Client: The target is a sulfurtransferase from Rhodobacterales: MFNLKALFGTGLDAADAIEKHRNGTITVVDVRDLTEVRTSGLARGALHIPLSSLQKKADPKNPEFITDLHANACIALYCASGARSMAGKRILKKLGYQNVHNIGGLDHWRRAGGVVEAI

The starting nanobody, numbered sequentially along its chain, is: QVQLVETGGGLVQAGGSLRLSCATSGFSISNSGGGWYRQAPGKERELVASITRNGRTYYADSVKGRFTISRDNAKNTISLEMNSLKPDDTAVYYCNISITGVGATTNWGQGTQVTVSS

The predicted pose of the binder on its target:
């Protein structure tokens, strides 16, 4: 099918993120609550950082900073359906991250062939 | 329990070199990012260098070209090679390790003093 994202410049989708994740060129972040992750599992290799913690854990001045989230990283966010990922993208952009993508929900990752691991 | 121990600090003359090592125990670092921070007296703690689990590195502008961060998954260590040291590099150096996966967290060492005399 024709890739409308490439035509309109909307950024990475889940399939793109899976490919870049395999190559080690993207960091995938799950912004859902812990309970959701325990129920569904986690995208293989993703960082699980609930939306409520994202600002502090993405800020290198904060003691809780996660070093895989440095400002020049390419980051793909997912949640259950995309709404929290959209909010997460805005948080990261305000912190100075320039290459951030909302790839929707865990179902988008799964349907695109992404591995989901039980915890 | 997760423990991080910094070694390699000490007193060195300006222009000299030191190698800091952060030994980790209680988990494997193979899927973790890490970093080195420093704090001089009266100053805020600052990120000096970081390395992602995939080996990508970041350096503060003040240390680029002089410091090199590396990881050794077999030894379960993250190291900082410091060359061409300046008195302004004097600080306590802390390593940290970001444990990834569910509930990603950060763990800190106790710090090691680096003193650069002029």
């Amino acid at each position: 099918m024709f890739n409308l994202k490439a035509l309109f410049g909307t950024g990475l989708d889940a399939a793109d993120a899976i490919e870049k994740h395999r190559n080690g060129t993207i960091t995938v972040v799950d912004v859902r609550d812990l309970t959701e992750v325990r129920t569904s599992g986690l995208a293989r290799g993703a960082l699980h950082i609930p939306l409520s913690s994202l600002q502090k854990k993405a800020d290198p001045k904060n003691p809780e900073f996660i070093t895989d989230l440095h400002a020049n990283a390419c980051i793909a966010l997912y949640c259950a359906s995309g709404a929290r990922s959209m909010a997460g993208k805005r948080i990261l952009k305000k912190l100075g991250y320039q290459n951030v993508h909302n790839i929707g929900g865990l179902d988008h990752w799964r349907r695109a062939g992404g591995v989901v691991e039980a915890i | 329990q997760v423990q991080l121990v910094e070694t390699g600090g000490g007193l060195v003359q300006a222009g000299g070199s030191l190698r800091l090592s952060c030994a980790t125990s209680g988990f494997s670092i193979s899927n973790s990012g890490g970093g080195w921070y420093r704090q001089a007296p009266g100053k805020e703690r600052e990120l000096v260098a970081s390395i992602t689990r995939n080996g990508r590195t970041y350096y503060a502008d003040s240390v680029k070209g002089r410091f090199t961060i590396s990881r050794d998954n077999a030894k379960n260590t993250i190291s900082l090679e410091m060359n061409s040291l300046k008195p302004d590099d004097t600080a306590v150096y802390y390593c940290n390790i970001s444990i990834t996966g569910v509930g990603a967290t950060t763990n800190w060492g106790q710090g090691t003093q680096v003193t650069v005399s002029s």

Consultant: Every structure and binding change here is a computer prediction, not a measurement.

Client: What happens with S to N at position 98 and T to L at position 100?

Consultant: This mutant is expected to help, and becomes the baseline. In CDR3, N98 keeps serine's contacts with target I66 and T67 and adds a hydrogen bond to the target's F65 backbone, plausibly because its amide reaches farther. L100 rests against target L47 as threonine did, but offers a more hydrophobic surface. Either replacement could account for the gain.

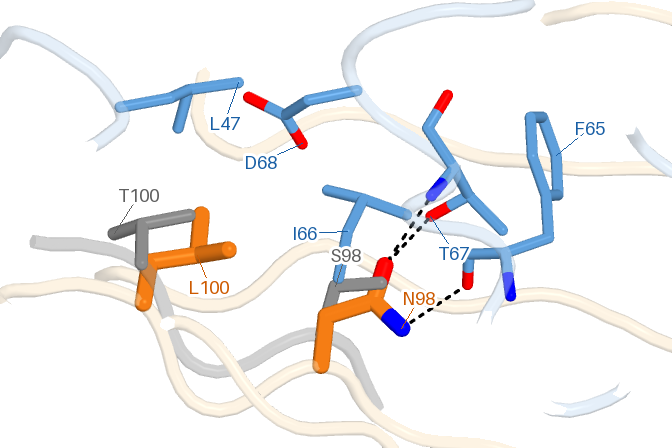
S to N at position 98 and T to L at position 100 near target L47, F65, I66 and T67, with old side chains gray, new ones orange and target residues blue. Throughout, dashed lines are the polar contacts of just the one model drawn; only those that persist from model to model count as bonds in the text.

Client: And G to A at position 33?

Consultant: That is expected to hurt, so the baseline stays. Both residues only graze target T67 and D68 from CDR1, so the contacts don't explain the loss.

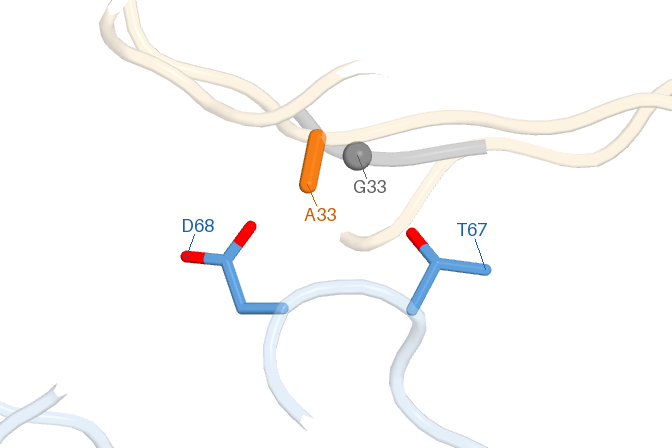
G to A at position 33, beside target T67 and D68.

Client: What about I to P at position 51?

Consultant: Little change is expected, and it isn't kept. This CDR2 residue loses its faint contact with target T67. Binder L47 and S50 gain contacts with T67, while binder R53 and T106 each lose a hydrogen bond, so the changes may cancel.

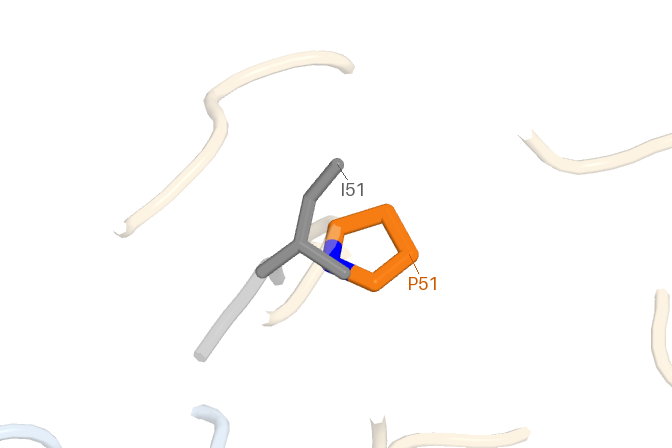
I to P at position 51, with no target residue near enough to show.

Client: How about G to W at position 33 with G to M at position 34?

Consultant: The pair is expected to hurt badly and is dropped. The backbone of G34 hydrogen-bonds to target T67 in the baseline, but the mutant has no reliable predicted placement. Two bulky side chains may not fit where glycines lie so close to the target.

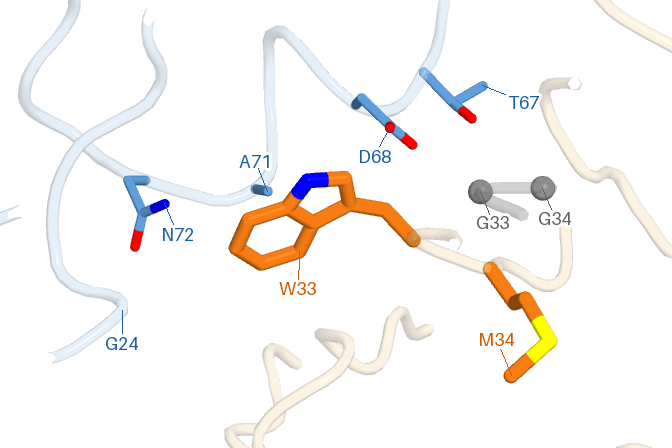
G to W at position 33 and G to M at position 34, near target T67, D68 and A71.

Client: What does Y to E at position 58 do?

Consultant: It is expected to help, giving a new baseline. The CDR2 tyrosine simply lies against target H70. Glutamate keeps that contact and hydrogen-bonds to target H70 and N72, while binder R56 also settles against H70. A carboxylate probably suits these polar side chains, both of which can donate hydrogen bonds.

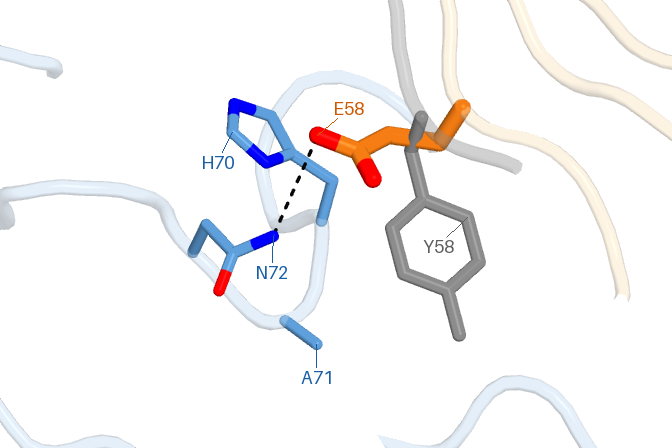
Y to E at position 58, with target H70, A71 and N72.

Client: And G to L at position 33 with S to G at position 50?

Consultant: Expect this to hurt greatly; the baseline stands. No convincing complex is predicted. Leucine may crowd target T67 and D68, while glycine removes the CDR2 side chain that rests on T67.

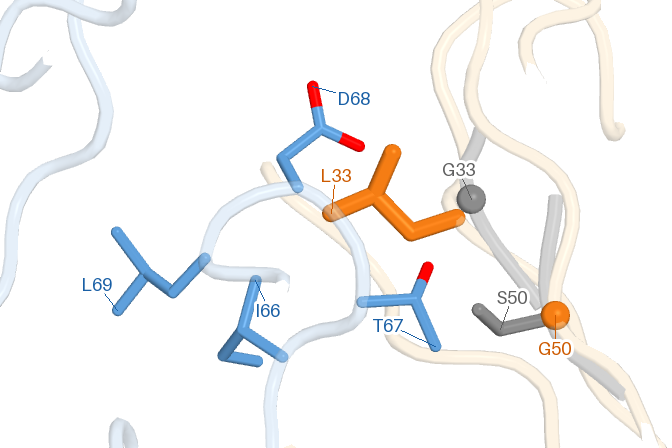
G to L at position 33 and S to G at position 50, overlaid on the baseline pose near target T67 and D68.

Client: What of S to A at position 50 with T to D at position 106?

Consultant: These are also expected to hurt severely, and neither stays. The binding arrangement becomes uncertain. In the baseline, S50 touches target T67, and CDR3's T106 hydrogen-bonds to the backbone of target E64 and F65. Aspartate might be repelled by E64, though the alanine could contribute too.

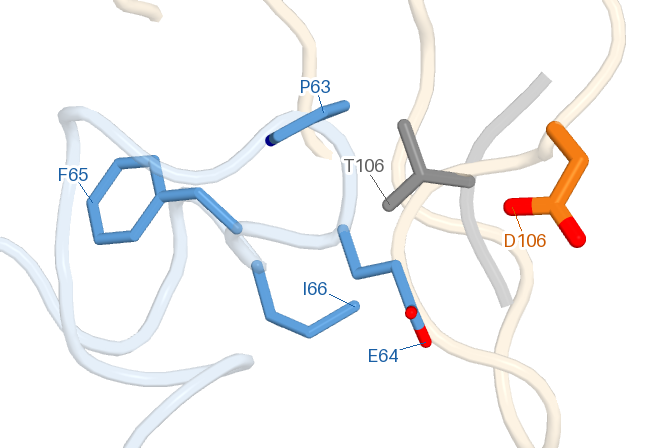
T to D at position 106, overlaid on the baseline pose beside target E64 and F65.

Client: What about G to V at position 33 alone?

Consultant: By itself it is expected to hurt a great deal, so it is discarded. Where glycine just brushes target T67 and D68, valine leaves no dependable pose. Together with the tryptophan and leucine mutants, this suggests little room here.

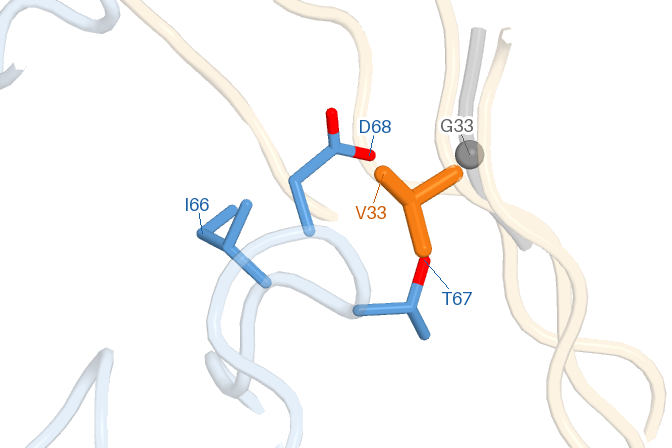
G to V at position 33, overlaid on the baseline pose near target I66, T67 and D68.

Client: And G to A at position 33 with G to N at position 35?

Consultant: This combination is expected to help, and both replacements join the baseline. A33 still only skims target T67 and D68, but N35 turns a marginal contact with T67 into packing and a hydrogen bond. Binder L47 also meets T67, while binder G34, S50 and I51 lose contacts with it. Binder R56 gains hydrogen bonds to target N72 and the A71 backbone. Since alanine alone was unfavorable on an earlier baseline, asparagine probably drives the gain, its amide suiting the threonine hydroxyl.

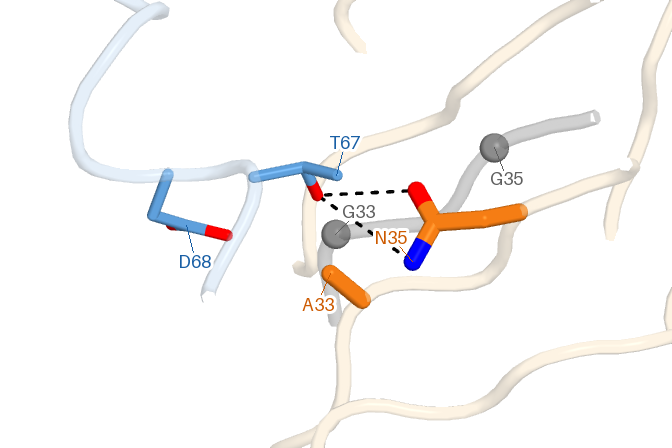
G to A at position 33 and G to N at position 35, with target T67 and D68.

Client: What happens with E to Y at position 58 and N to S at position 98?

Consultant: Restoring those starting residues is expected to hurt sharply, so E58 and N98 remain. Serine still touches target I66 but lacks asparagine's hydrogen bonds to target F65 and T67, and binder A104 loses contact with I66. Neither residue at 58 now holds a steady target contact. That points toward position 98, without isolating it.

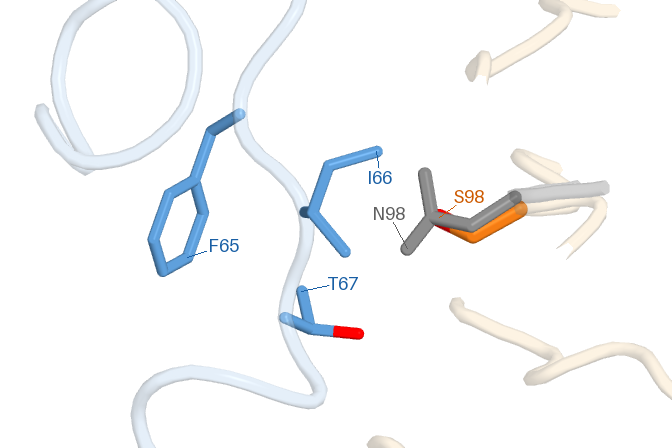
N to S at position 98, beside target F65, I66 and T67.

Client: How about T to D at position 105?

Consultant: It is expected to hurt substantially and is left out. This CDR3 threonine hardly reaches target I66, yet aspartate leaves the binder without a credible placement. So faint a contact doesn't explain so large a loss.

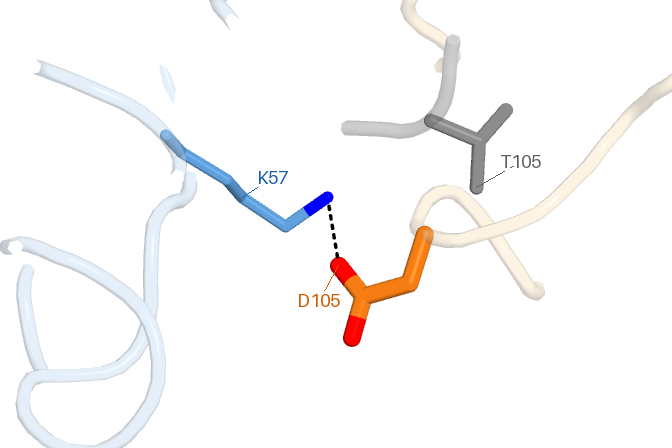
T to D at position 105, near target K57.

Client: And T to F at position 52 with A to V at position 104?

Consultant: The mutant is expected to hurt, leaving the baseline unchanged. In CDR2, threonine scarcely meets target D68, whereas F52 lies against target T67, D68, H70 and A71. In CDR3, V104 keeps alanine's contacts and adds target I49. However, binder R56 loses its hydrogen bond to target N72, binder N98 loses its bond to target F65, and binder L47 leaves T67. The extra bulk may disturb more useful interactions than it adds.

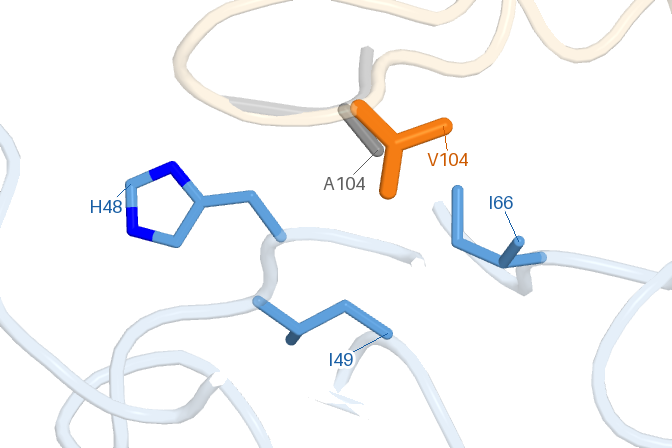
A to V at position 104, with target H48, I49 and I66.

Client: What about N to Y at position 54 with N to Q at position 98?

Consultant: Together they are expected to hurt heavily, and neither is adopted. Position 54, in CDR2, goes from no stable contact to brushing target G45. Q98 keeps asparagine's contacts, and binder R53 gains a salt bridge to target D68. But binder A104 loses its backbone bond with target H48 and its packing against I66. The longer glutamine might displace CDR3, although tyrosine could share the blame.

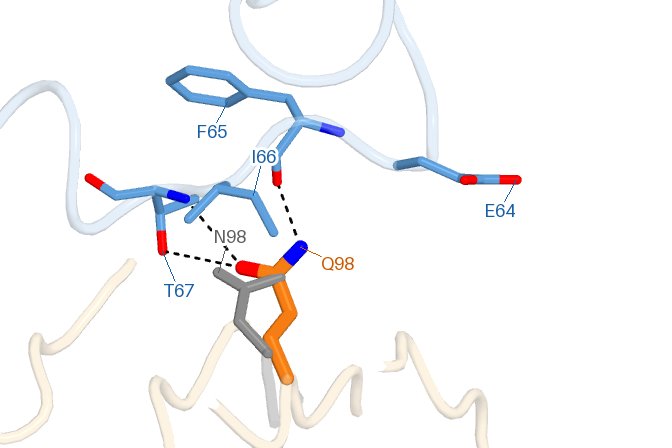
N to Q at position 98, near target F65, I66 and T67.

Client: And N to F at position 96 with L to E at position 100?

Consultant: A large loss is predicted: the pair is expected to hurt and is set aside. No trustworthy pose emerges. Glutamate would put a charge against hydrophobic target L47, where leucine sits, and phenylalanine adds bulk where CDR3's N96 only grazes target P63. Either could be responsible.

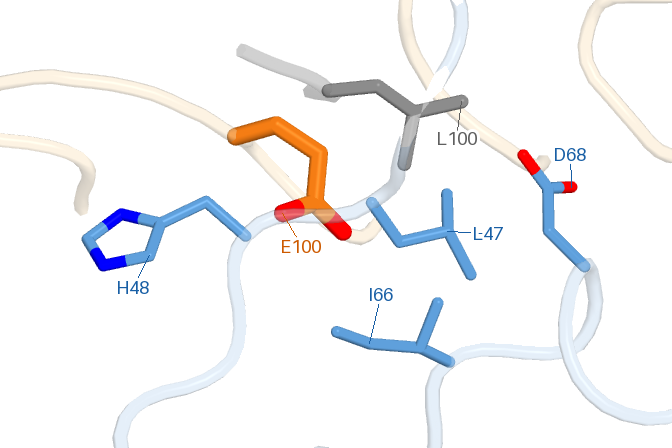
L to E at position 100, near target L47, H48, I66 and D68.

Client: What does S to N at position 50 do?

Consultant: That replacement is expected to hurt considerably, so serine stays. Its light contact with target T67 disappears, the binder shifts, and binder L47 loses T67 as well. Asparagine may be too large for this spot.

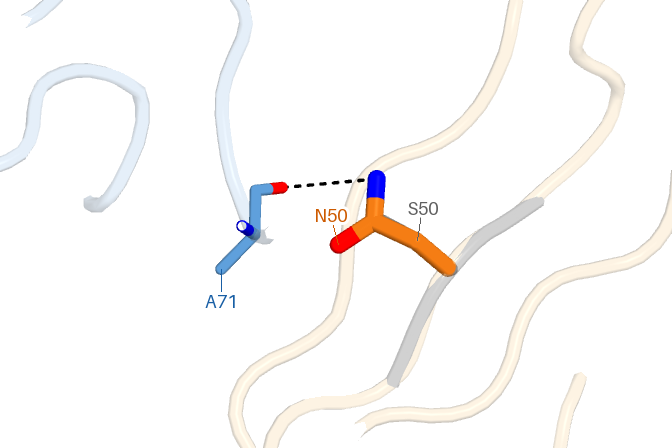
S to N at position 50, with the baseline binder overlaid on the new pose near target A71.

Client: How about A to K at position 104 with T to S at position 106?

Consultant: They are expected to hurt markedly and aren't carried forward. The mutant's placement is unresolved. In the baseline, A104 rests on target I66 and hydrogen-bonds through its backbone to target H48 and K57. A long, positive lysine may fit poorly there, while serine lacks the methyl that may help T106 sit against target E64.

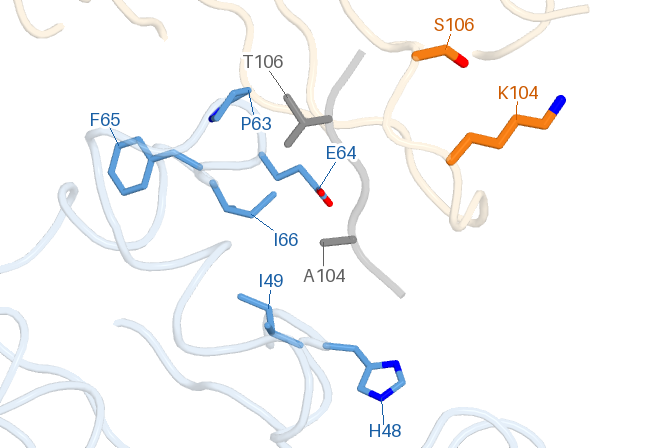
A to K at position 104 and T to S at position 106, overlaid on the baseline pose near target H48, E64 and I66.

Client: Which design comes out best overall?

Consultant: The one carrying A33, N35, E58, N98 and L100. It is expected to bind far better than the start, with a confidently predicted interface.

Its sequence is: QVQLVETGGGLVQAGGSLRLSCATSGFSISNSAGNWYRQAPGKERELVASITRNGRTEYADSVKGRFTISRDNAKNTISLEMNSLKPDDTAVYYCNINILGVGATTNWGQGTQVTVSS

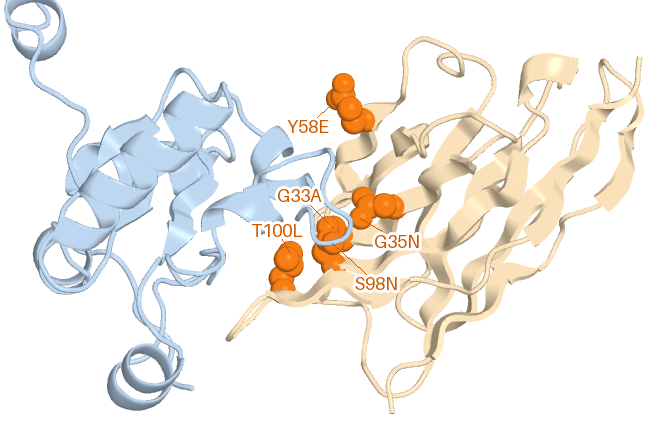
The final complex, with the target pale blue, the binder pale orange and side chains that differ from the start as orange spheres.

Client: What does this target want from a binder?

Consultant: The predictions favor a close fit along target P63 to T67. Binder N35 and N98 offer short amides to T67, with N98 also reaching the F65 backbone. Binder T106 and W108 hydrogen-bond to the backbone from P63 to F65, and the small G103 and A104 bond through their own backbones to target H48.

Hydrophobic side chains suit the nonpolar patches: binder L100 against target L47, binder L47 against target T67, and binder V102 against target V37 and I119. In CDR2, R53 and R56 supply hydrogen bonds, mostly to target backbone. Glutamate is favored at 58, although its direct contacts don't persist.

The predictions argue against anything larger than alanine at binder position 33, asparagine at 50 and aspartate at 105. Charges at 100, 104 and 106 also look risky, though each appears only alongside another replacement.